Shaping an antibody Fv against a ferredoxin family protein

The starting design is an antibody Fv whose VH and VL domains sit against a ferredoxin family protein from Acidobacteriota. All structures and binding outcomes here come from computational prediction, not from measurement.

Target: MANPKIPREKVPWFPTVNYDACIHDRECINFCKNNVFDWNEALDVPEVVNPYNCVLGCDACKQICPSEAISFPSREELRAVVRRLSMEHREAGAEDTARP

Starting design: VH: QVQLTESGPGLVAPSQSLSITCTVSGFSLTKYLVHWVRQPPGKGLEWLVVIRRKGKADYNSALKSRLSISKDNSKSQVFLKMNSLQTDDTAMYYCARKSSLDYWGQGTTLTVSS VL: DIELTQSPATLSVTPGDSVSLSCRASQSVRRSLHWYQQKSHESPRLLIKYASELASGIPSRFSGSGSGTDFTLSINSVETEDFGMYFCQQHFGYRYTFGGGTKLEIK

Predicted starting complex, target first:
Amino acid sequence: MANPKIPREKVPWFPTVNYDACIHDRECINFCKNNVFDWNEALDVPEVVNPYNCVLGCDACKQICPSEAISFPSREELRAVVRRLSMEHREAGAEDTARP
Amino acid sequence: QVQLTESGPGLVAPSQSLSITCTVSGFSLTKYLVHWVRQPPGKGLEWLVVIRRKGKADYNSALKSRLSISKDNSKSQVFLKMNSLQTDDTAMYYCARKSSLDYWGQGTTLTVSS
Amino acid sequence: DIELTQSPATLSVTPGDSVSLSCRASQSVRRSLHWYQQKSHESPRLLIKYASELASGIPSRFSGSGSGTDFTLSINSVETEDFGMYFCQQHFGYRYTFGGGTKLEIK
């Protein structure tokens, strides 16, 4: 879970689309309730237009993509980034409980 | 303005090979899928092949052993080759773009006859 | 391979009639189903994309519906320029296929 003191924009958790693997079915756009994607009509592909609307740790759009064209960072990478940013926040002058 | 134009030999003898070209303008082959689709006289449409942005191809499984597709992005041309032609390969051959086939060429007629 | 079955094979109608054309897939194509019109001696023309979305420049008397395996193209008040062939097409998984077509002809 995100540390509420860390801005969402500092955590690089969002989908990446392999456009060559994409089958152009628009299912990721229709599925995502957070408006992370929009359709790029010129390129005929989903574009990640609101990356920070993606809920931290959510990868459901990867699961529904039939061509496996969507990827995310590993959850270990996510935990490492959150831990680092939490330590930097503590050092900037707020007394906080350490987080894993 | 988006255009696709097919060109080919018109008449070919059985057992020989077809080579046809789709010349495109108004868009880049590095960004769009291009398909070949054929239509025998008085019959329906049959999808043949698509070439992807980076050159990977996906073929109609029934015809895969006889088809090959390639492209030259700098010349805006897509090339279709079909081997071992028979009379039932007589058809209009179209190229079209995108997954929804939003633009089509006017087609080129191939007749396979002795 | 996903087969698309169109029915009926032929519809004979009078201008002003409303009609529905069926396209049935052998397995789900979700919404990756498109409709084309082909008039005599012309190339096909995209009418409906993704089951229900009107293509640019297509009159509002055309509409599409369905998802999964059962799809319908409807024409409200057929006009004389609408006579010709209608094809459905799917692209689920880069295995593109067309239906056999429905001929819309004047009665």

Numbering runs sequentially along each chain. Binder residues are marked VH or VL, and unmarked residues belong to the target.

The Fv mainly grips two stretches of the target, D20 to E27 and E41 to D44, both largely loop and both carrying acidic side chains. VH R52, VH R53 and VH K98 hydrogen bond to the backbones of D20, L43 and E41, respectively. VL Y50 lies against D25 and R26, while VL F92 covers I23 and P66. Each mutant is made from the best design so far and compared with it.

What happens when CDR-H2 receives VH R52G and VH R53N together?

Prediction: The pair is predicted to impair binding severely. The arginines hydrogen bond to the backbones of D20 and L43, and without them no reliable binding pose emerges. Glycine and asparagine may lack the necessary reach, though either mutation could be responsible.

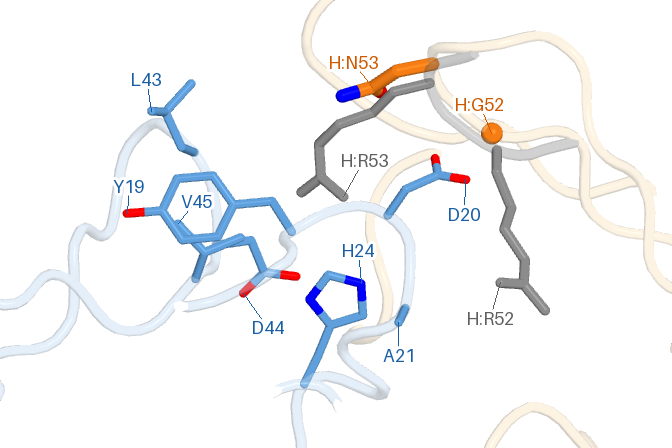
VH R52G and VH R53N laid onto the earlier pose near D20 and L43, with old side chains gray, new ones orange and target residues blue. In every panel, a dashed line is a polar contact in that particular model; some don't hold up in repeat predictions, and the text doesn't count them.

How does the design respond to VH S100K in CDR-H3 with VL H91S in CDR-L3?

Prediction: This mutant is predicted to improve binding. VH S100 has no consistent target contact, whereas lysine forms salt bridges with E41 and D44. VL H91 bonds to the I23 backbone and rests on H24, while serine only grazes I23. Elsewhere, VL R30 gains contact with P66, and VL K49 no longer sits close to the similarly charged R26. The salt bridges are a plausible source of the gain, but neither mutation is tested alone. Both are carried forward.

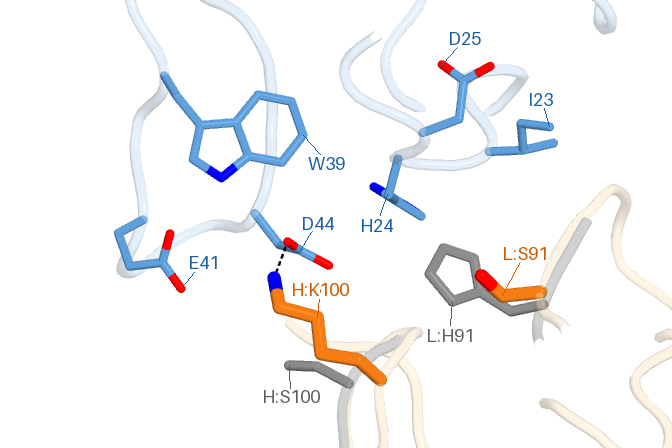
VH S100K and VL H91S with I23, H24, E41 and D44.

What does VL Y50D do in CDR-L2?

Prediction: It is predicted to be strongly deleterious. The tyrosine bonds to the H24 backbone and lies against D25 and R26, but with aspartate the complex has no dependable pose. Although R26 might seem to welcome an acid, aspartate offers much less packing surface and may be repelled by D25.

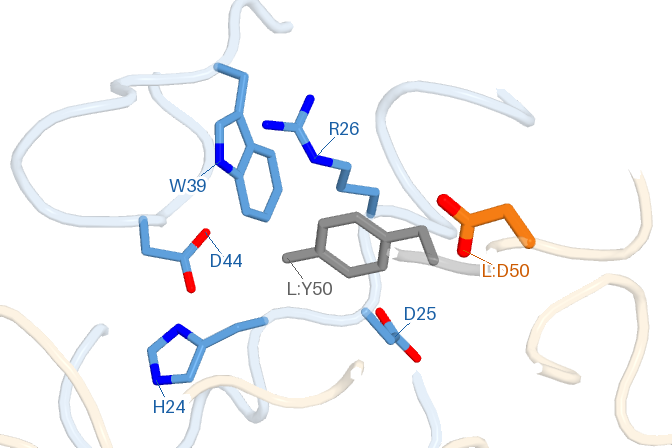
VL Y50D beside H24, D25 and R26.

What follows from VL R31A in CDR-L1?

Prediction: The mutation is predicted to be neutral. Arginine and alanine alike only brush the helical residue E27, so this charge apparently contributes little. The arginine stays.

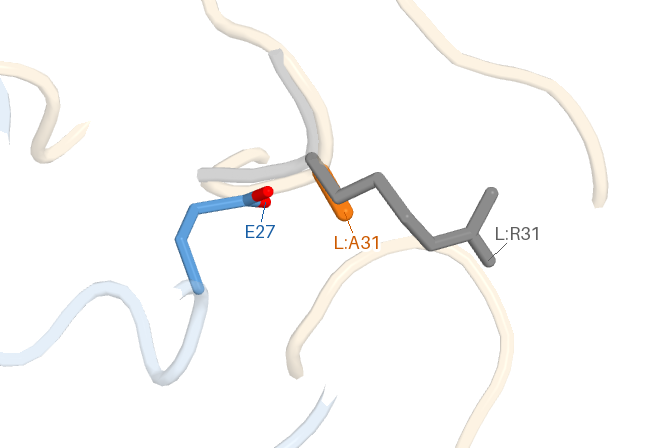
VL R31A next to E27.

And VH K98S, in CDR-H3?

Prediction: This change is predicted to impair binding. Lysine bonds to the E41 backbone and leans on D44, while serine keeps just a faint contact with D44. A hydrogen bond from VL Y94 to H24 also disappears. A long, positive side chain seems to suit this acidic patch, and the lysine is retained.

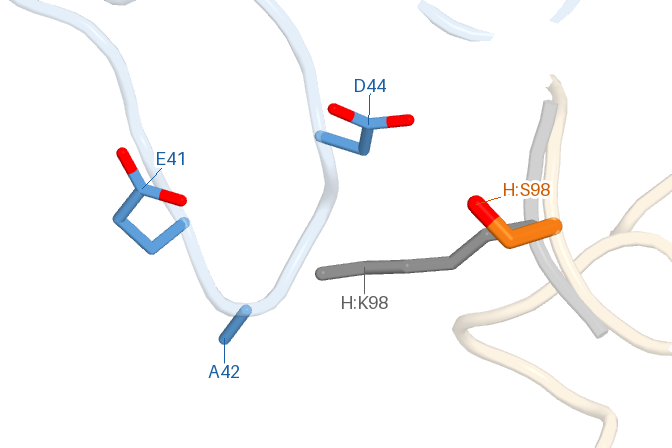
VH K98S with E41, A42 and D44.

How does VL Y50I fare?

Prediction: The effect on binding is predicted to be neutral. Isoleucine gives up the bond to the H24 backbone but still rests on D25 and R26. Meanwhile, VH K100 picks up a bond to the H24 backbone and VH K98 one to the A42 backbone, and VH R53 trades its L43 bond for contact with Y19. Packing may therefore matter more here than the tyrosine hydroxyl, although these shifts could be compensating. Tyrosine remains.

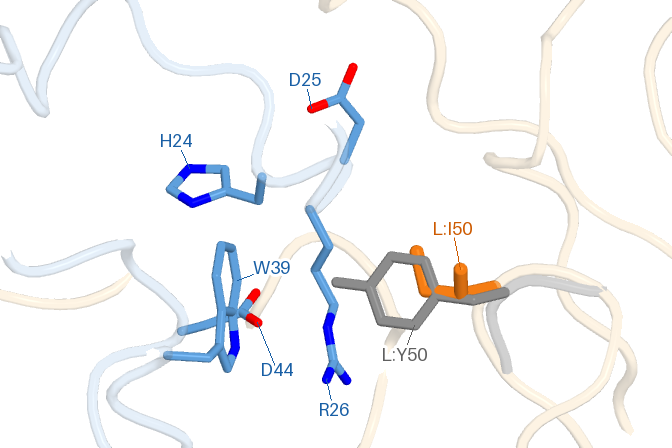
VL Y50I beside H24, D25 and R26.

What comes of combining VH S99G with VL S91N?

Prediction: Together they are predicted to be highly deleterious. VH S99 sits against H24 and VL S91 lightly touches I23, and the mutant finds no convincing pose. Glycine may loosen CDR-H3, or asparagine may fit poorly near I23, but the contacts do not settle the cause.

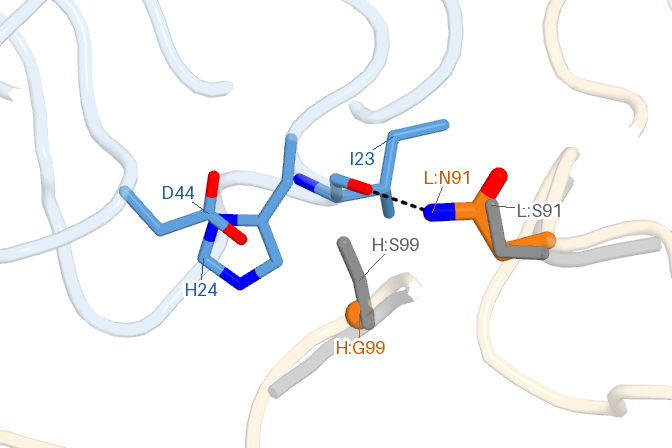
VH S99G and VL S91N around I23 and H24.

Suppose VH R52H is paired with VL Y50F. What then?

Prediction: The combination is predicted to impair binding greatly. It alters the side chains that bond to the D20 and H24 backbones, and no reliable pose remains. Since isoleucine is tolerated at VL 50 without a hydroxyl, suspicion leans toward the lost arginine, though this pair cannot separate the effects.

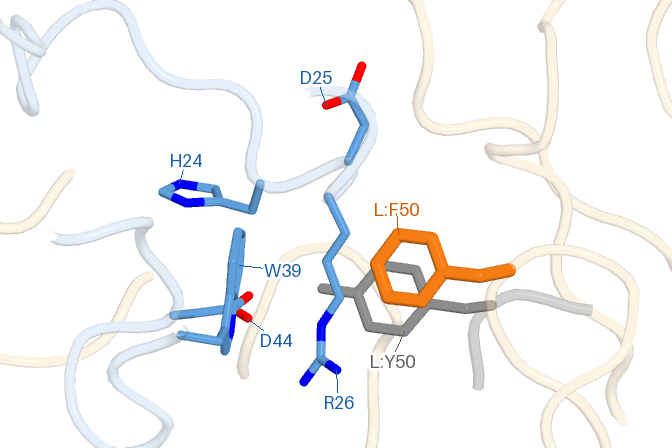
VL Y50F, one mutation of the pair, near H24, D25 and R26.

What does VH R52Y do by itself?

Prediction: It too is predicted to be strongly deleterious. Tyrosine replaces the arginine bonded to the D20 backbone, and the Fv cannot be placed with confidence. This single mutation suggests that arginine's flexible reach and positive charge matter beside the acidic D20, consistent with the glycine and histidine mutants.

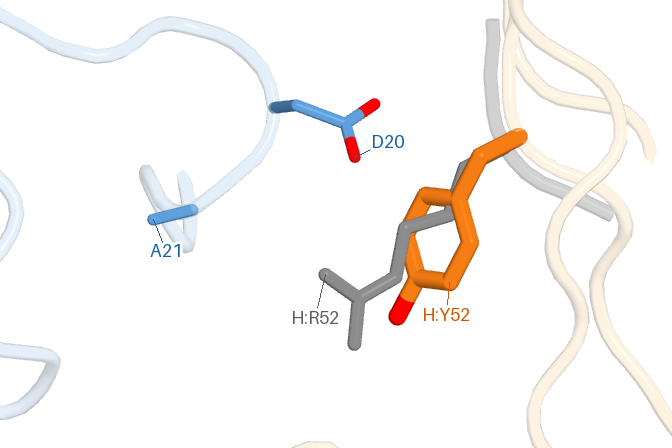
VH R52Y laid onto the earlier pose, near D20 and A21.

Where does VL Y50S leave the design?

Prediction: Serine is predicted to impair binding sharply. In place of tyrosine's contacts with H24, D25 and R26, there is no trustworthy pose. Serine is uncharged, so repulsion cannot explain every loss here. Taken with aspartate and isoleucine, it points to a need for hydrophobic bulk.

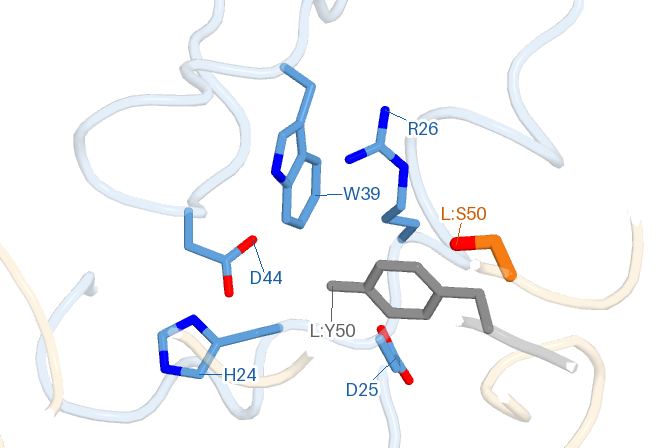
VL Y50S beside H24, D25 and R26.

What is the effect of VL F92Y in CDR-L3?

Prediction: Binding is predicted to stay about the same. Either ring covers I23 and P66, so the added hydroxyl seems to offer little to this nonpolar patch. VL R30 loses its contact with P66, and phenylalanine is kept.

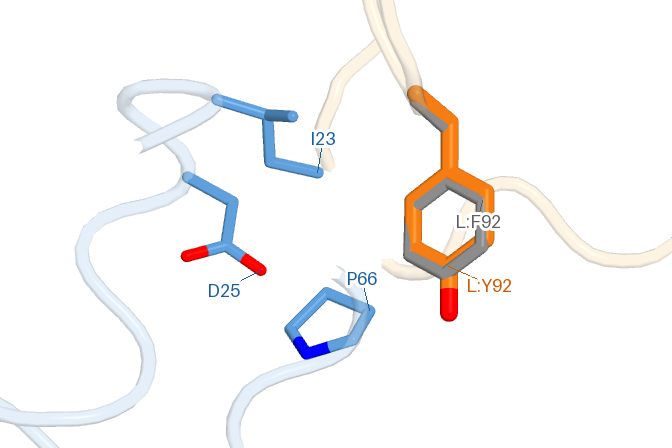
VL F92Y with I23, D25 and P66.

How do VH K54D and VH K100H act together?

Prediction: They are predicted to be severely deleterious. VH K54 rests on D20, and VH K100 pairs with E41 and D44, but the mutant has no credible pose. An acid beside D20 and a shorter, mostly uncharged histidine could each be a poor match for this negative surface, and their shares are unknown.

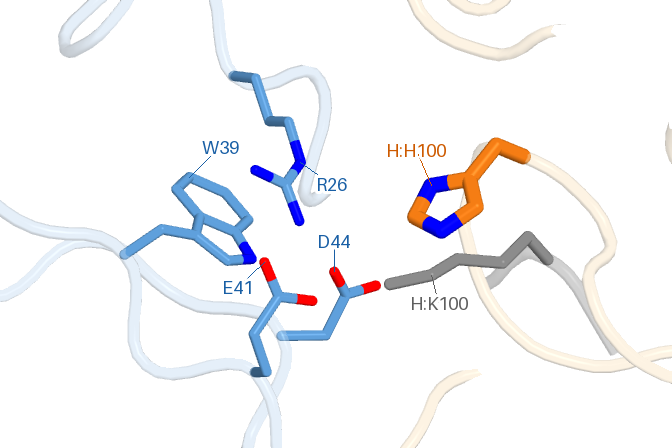
VH K100H, one mutation of the pair, near E41 and D44.

What about VH K54S alone?

Prediction: This mutation is predicted to be beneficial. Where lysine merely rests on D20, serine hydrogen bonds to it through both side chain and backbone. VH R52 now also presses against D20, and VH R53 against Y19. A small, uncharged donor apparently lets CDR-H2 settle more snugly, even at the cost of a positive charge. The serine is carried forward.

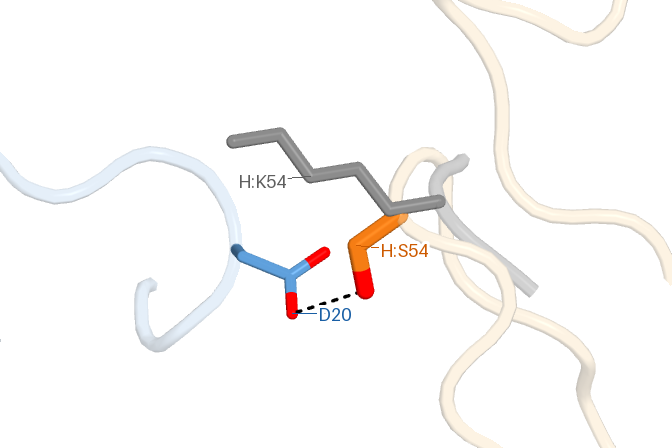
VH K54S next to D20.

What does VH L33W bring to CDR-H1?

Prediction: Tryptophan is predicted to improve binding. Leucine scarcely reaches H24, whereas the broad indole lies against both C22 and H24, and VH S99 gains a hydrogen bond to H24. The larger ring probably fills space that leucine leaves open. It joins the best design so far.

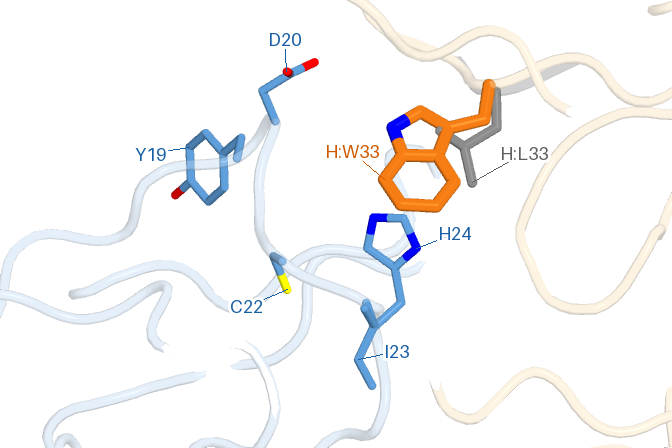
VH L33W with C22 and H24.

And its neighbor, with VH Y32L?

Prediction: The change is predicted to be beneficial. In the best design so far, tyrosine bonds to the A42 backbone and touches A42 and L43, and leucine keeps only the L43 contact. VH K98 regains a salt bridge with E41 seen in the starting design, although VH D102 also comes close to E41, an unfavorable pairing of acids. The smaller side chain may let CDR-H3 sit differently, but the contacts only partly explain the gain. The leucine is kept.

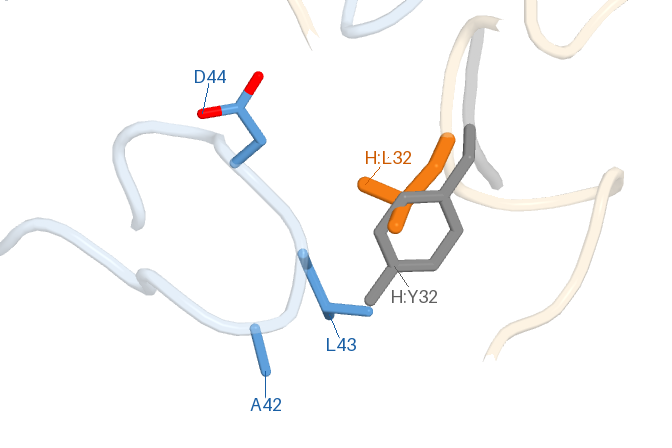
VH Y32L with A42, L43 and D44.

The best design overall carries VH Y32L, VH L33W, VH K54S, VH S100K and VL H91S. It has a confidently modelled interface and is predicted to bind far better than the starting design.

Final design: VH: QVQLTESGPGLVAPSQSLSITCTVSGFSLTKLWVHWVRQPPGKGLEWLVVIRRSGKADYNSALKSRLSISKDNSKSQVFLKMNSLQTDDTAMYYCARKSKLDYWGQGTTLTVSS VL: DIELTQSPATLSVTPGDSVSLSCRASQSVRRSLHWYQQKSHESPRLLIKYASELASGIPSRFSGSGSGTDFTLSINSVETEDFGMYFCQQSFGYRYTFGGGTKLEIK

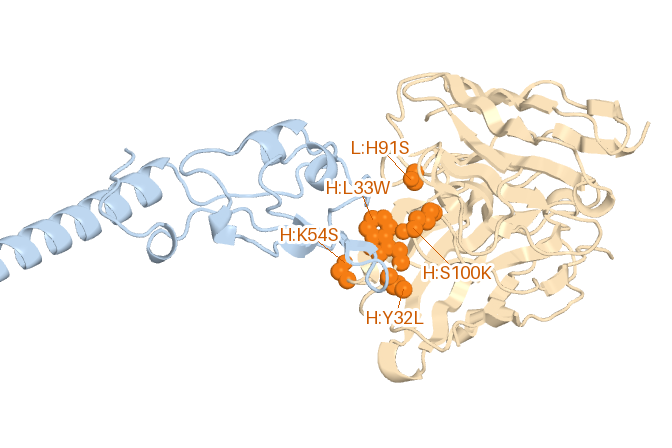
The final complex, with the target pale blue, the binder pale orange and side chains that differ from the start as orange spheres.

So what does this target want from a binder? At E41 and D44, the predictions favor long, positive side chains: lysine at VH 98 and, on the evidence of paired mutations only, at VH 100. Around D20 they favor arginine at VH 52 and a small hydrogen bond donor at VH 54, with VH R53 spanning Y19 and L43. Elsewhere they favor packing: tryptophan at VH 33 against C22 and H24, leucine at VH 32 against L43, tyrosine or isoleucine at VL 50 across D25 and R26, and phenylalanine or tyrosine at VL 92 over I23 and P66.

The predictions argue against small polar residues at VL 50, replacing VH R52 and shortening VH K98. The paired changes VH S99G with VL S91N, and VH K54D with VH K100H, are also disfavored. Positive charge appears useful only where it makes a well-placed contact, since it can be removed without predicted cost at VL 31 and with a predicted gain when serine takes VH 54.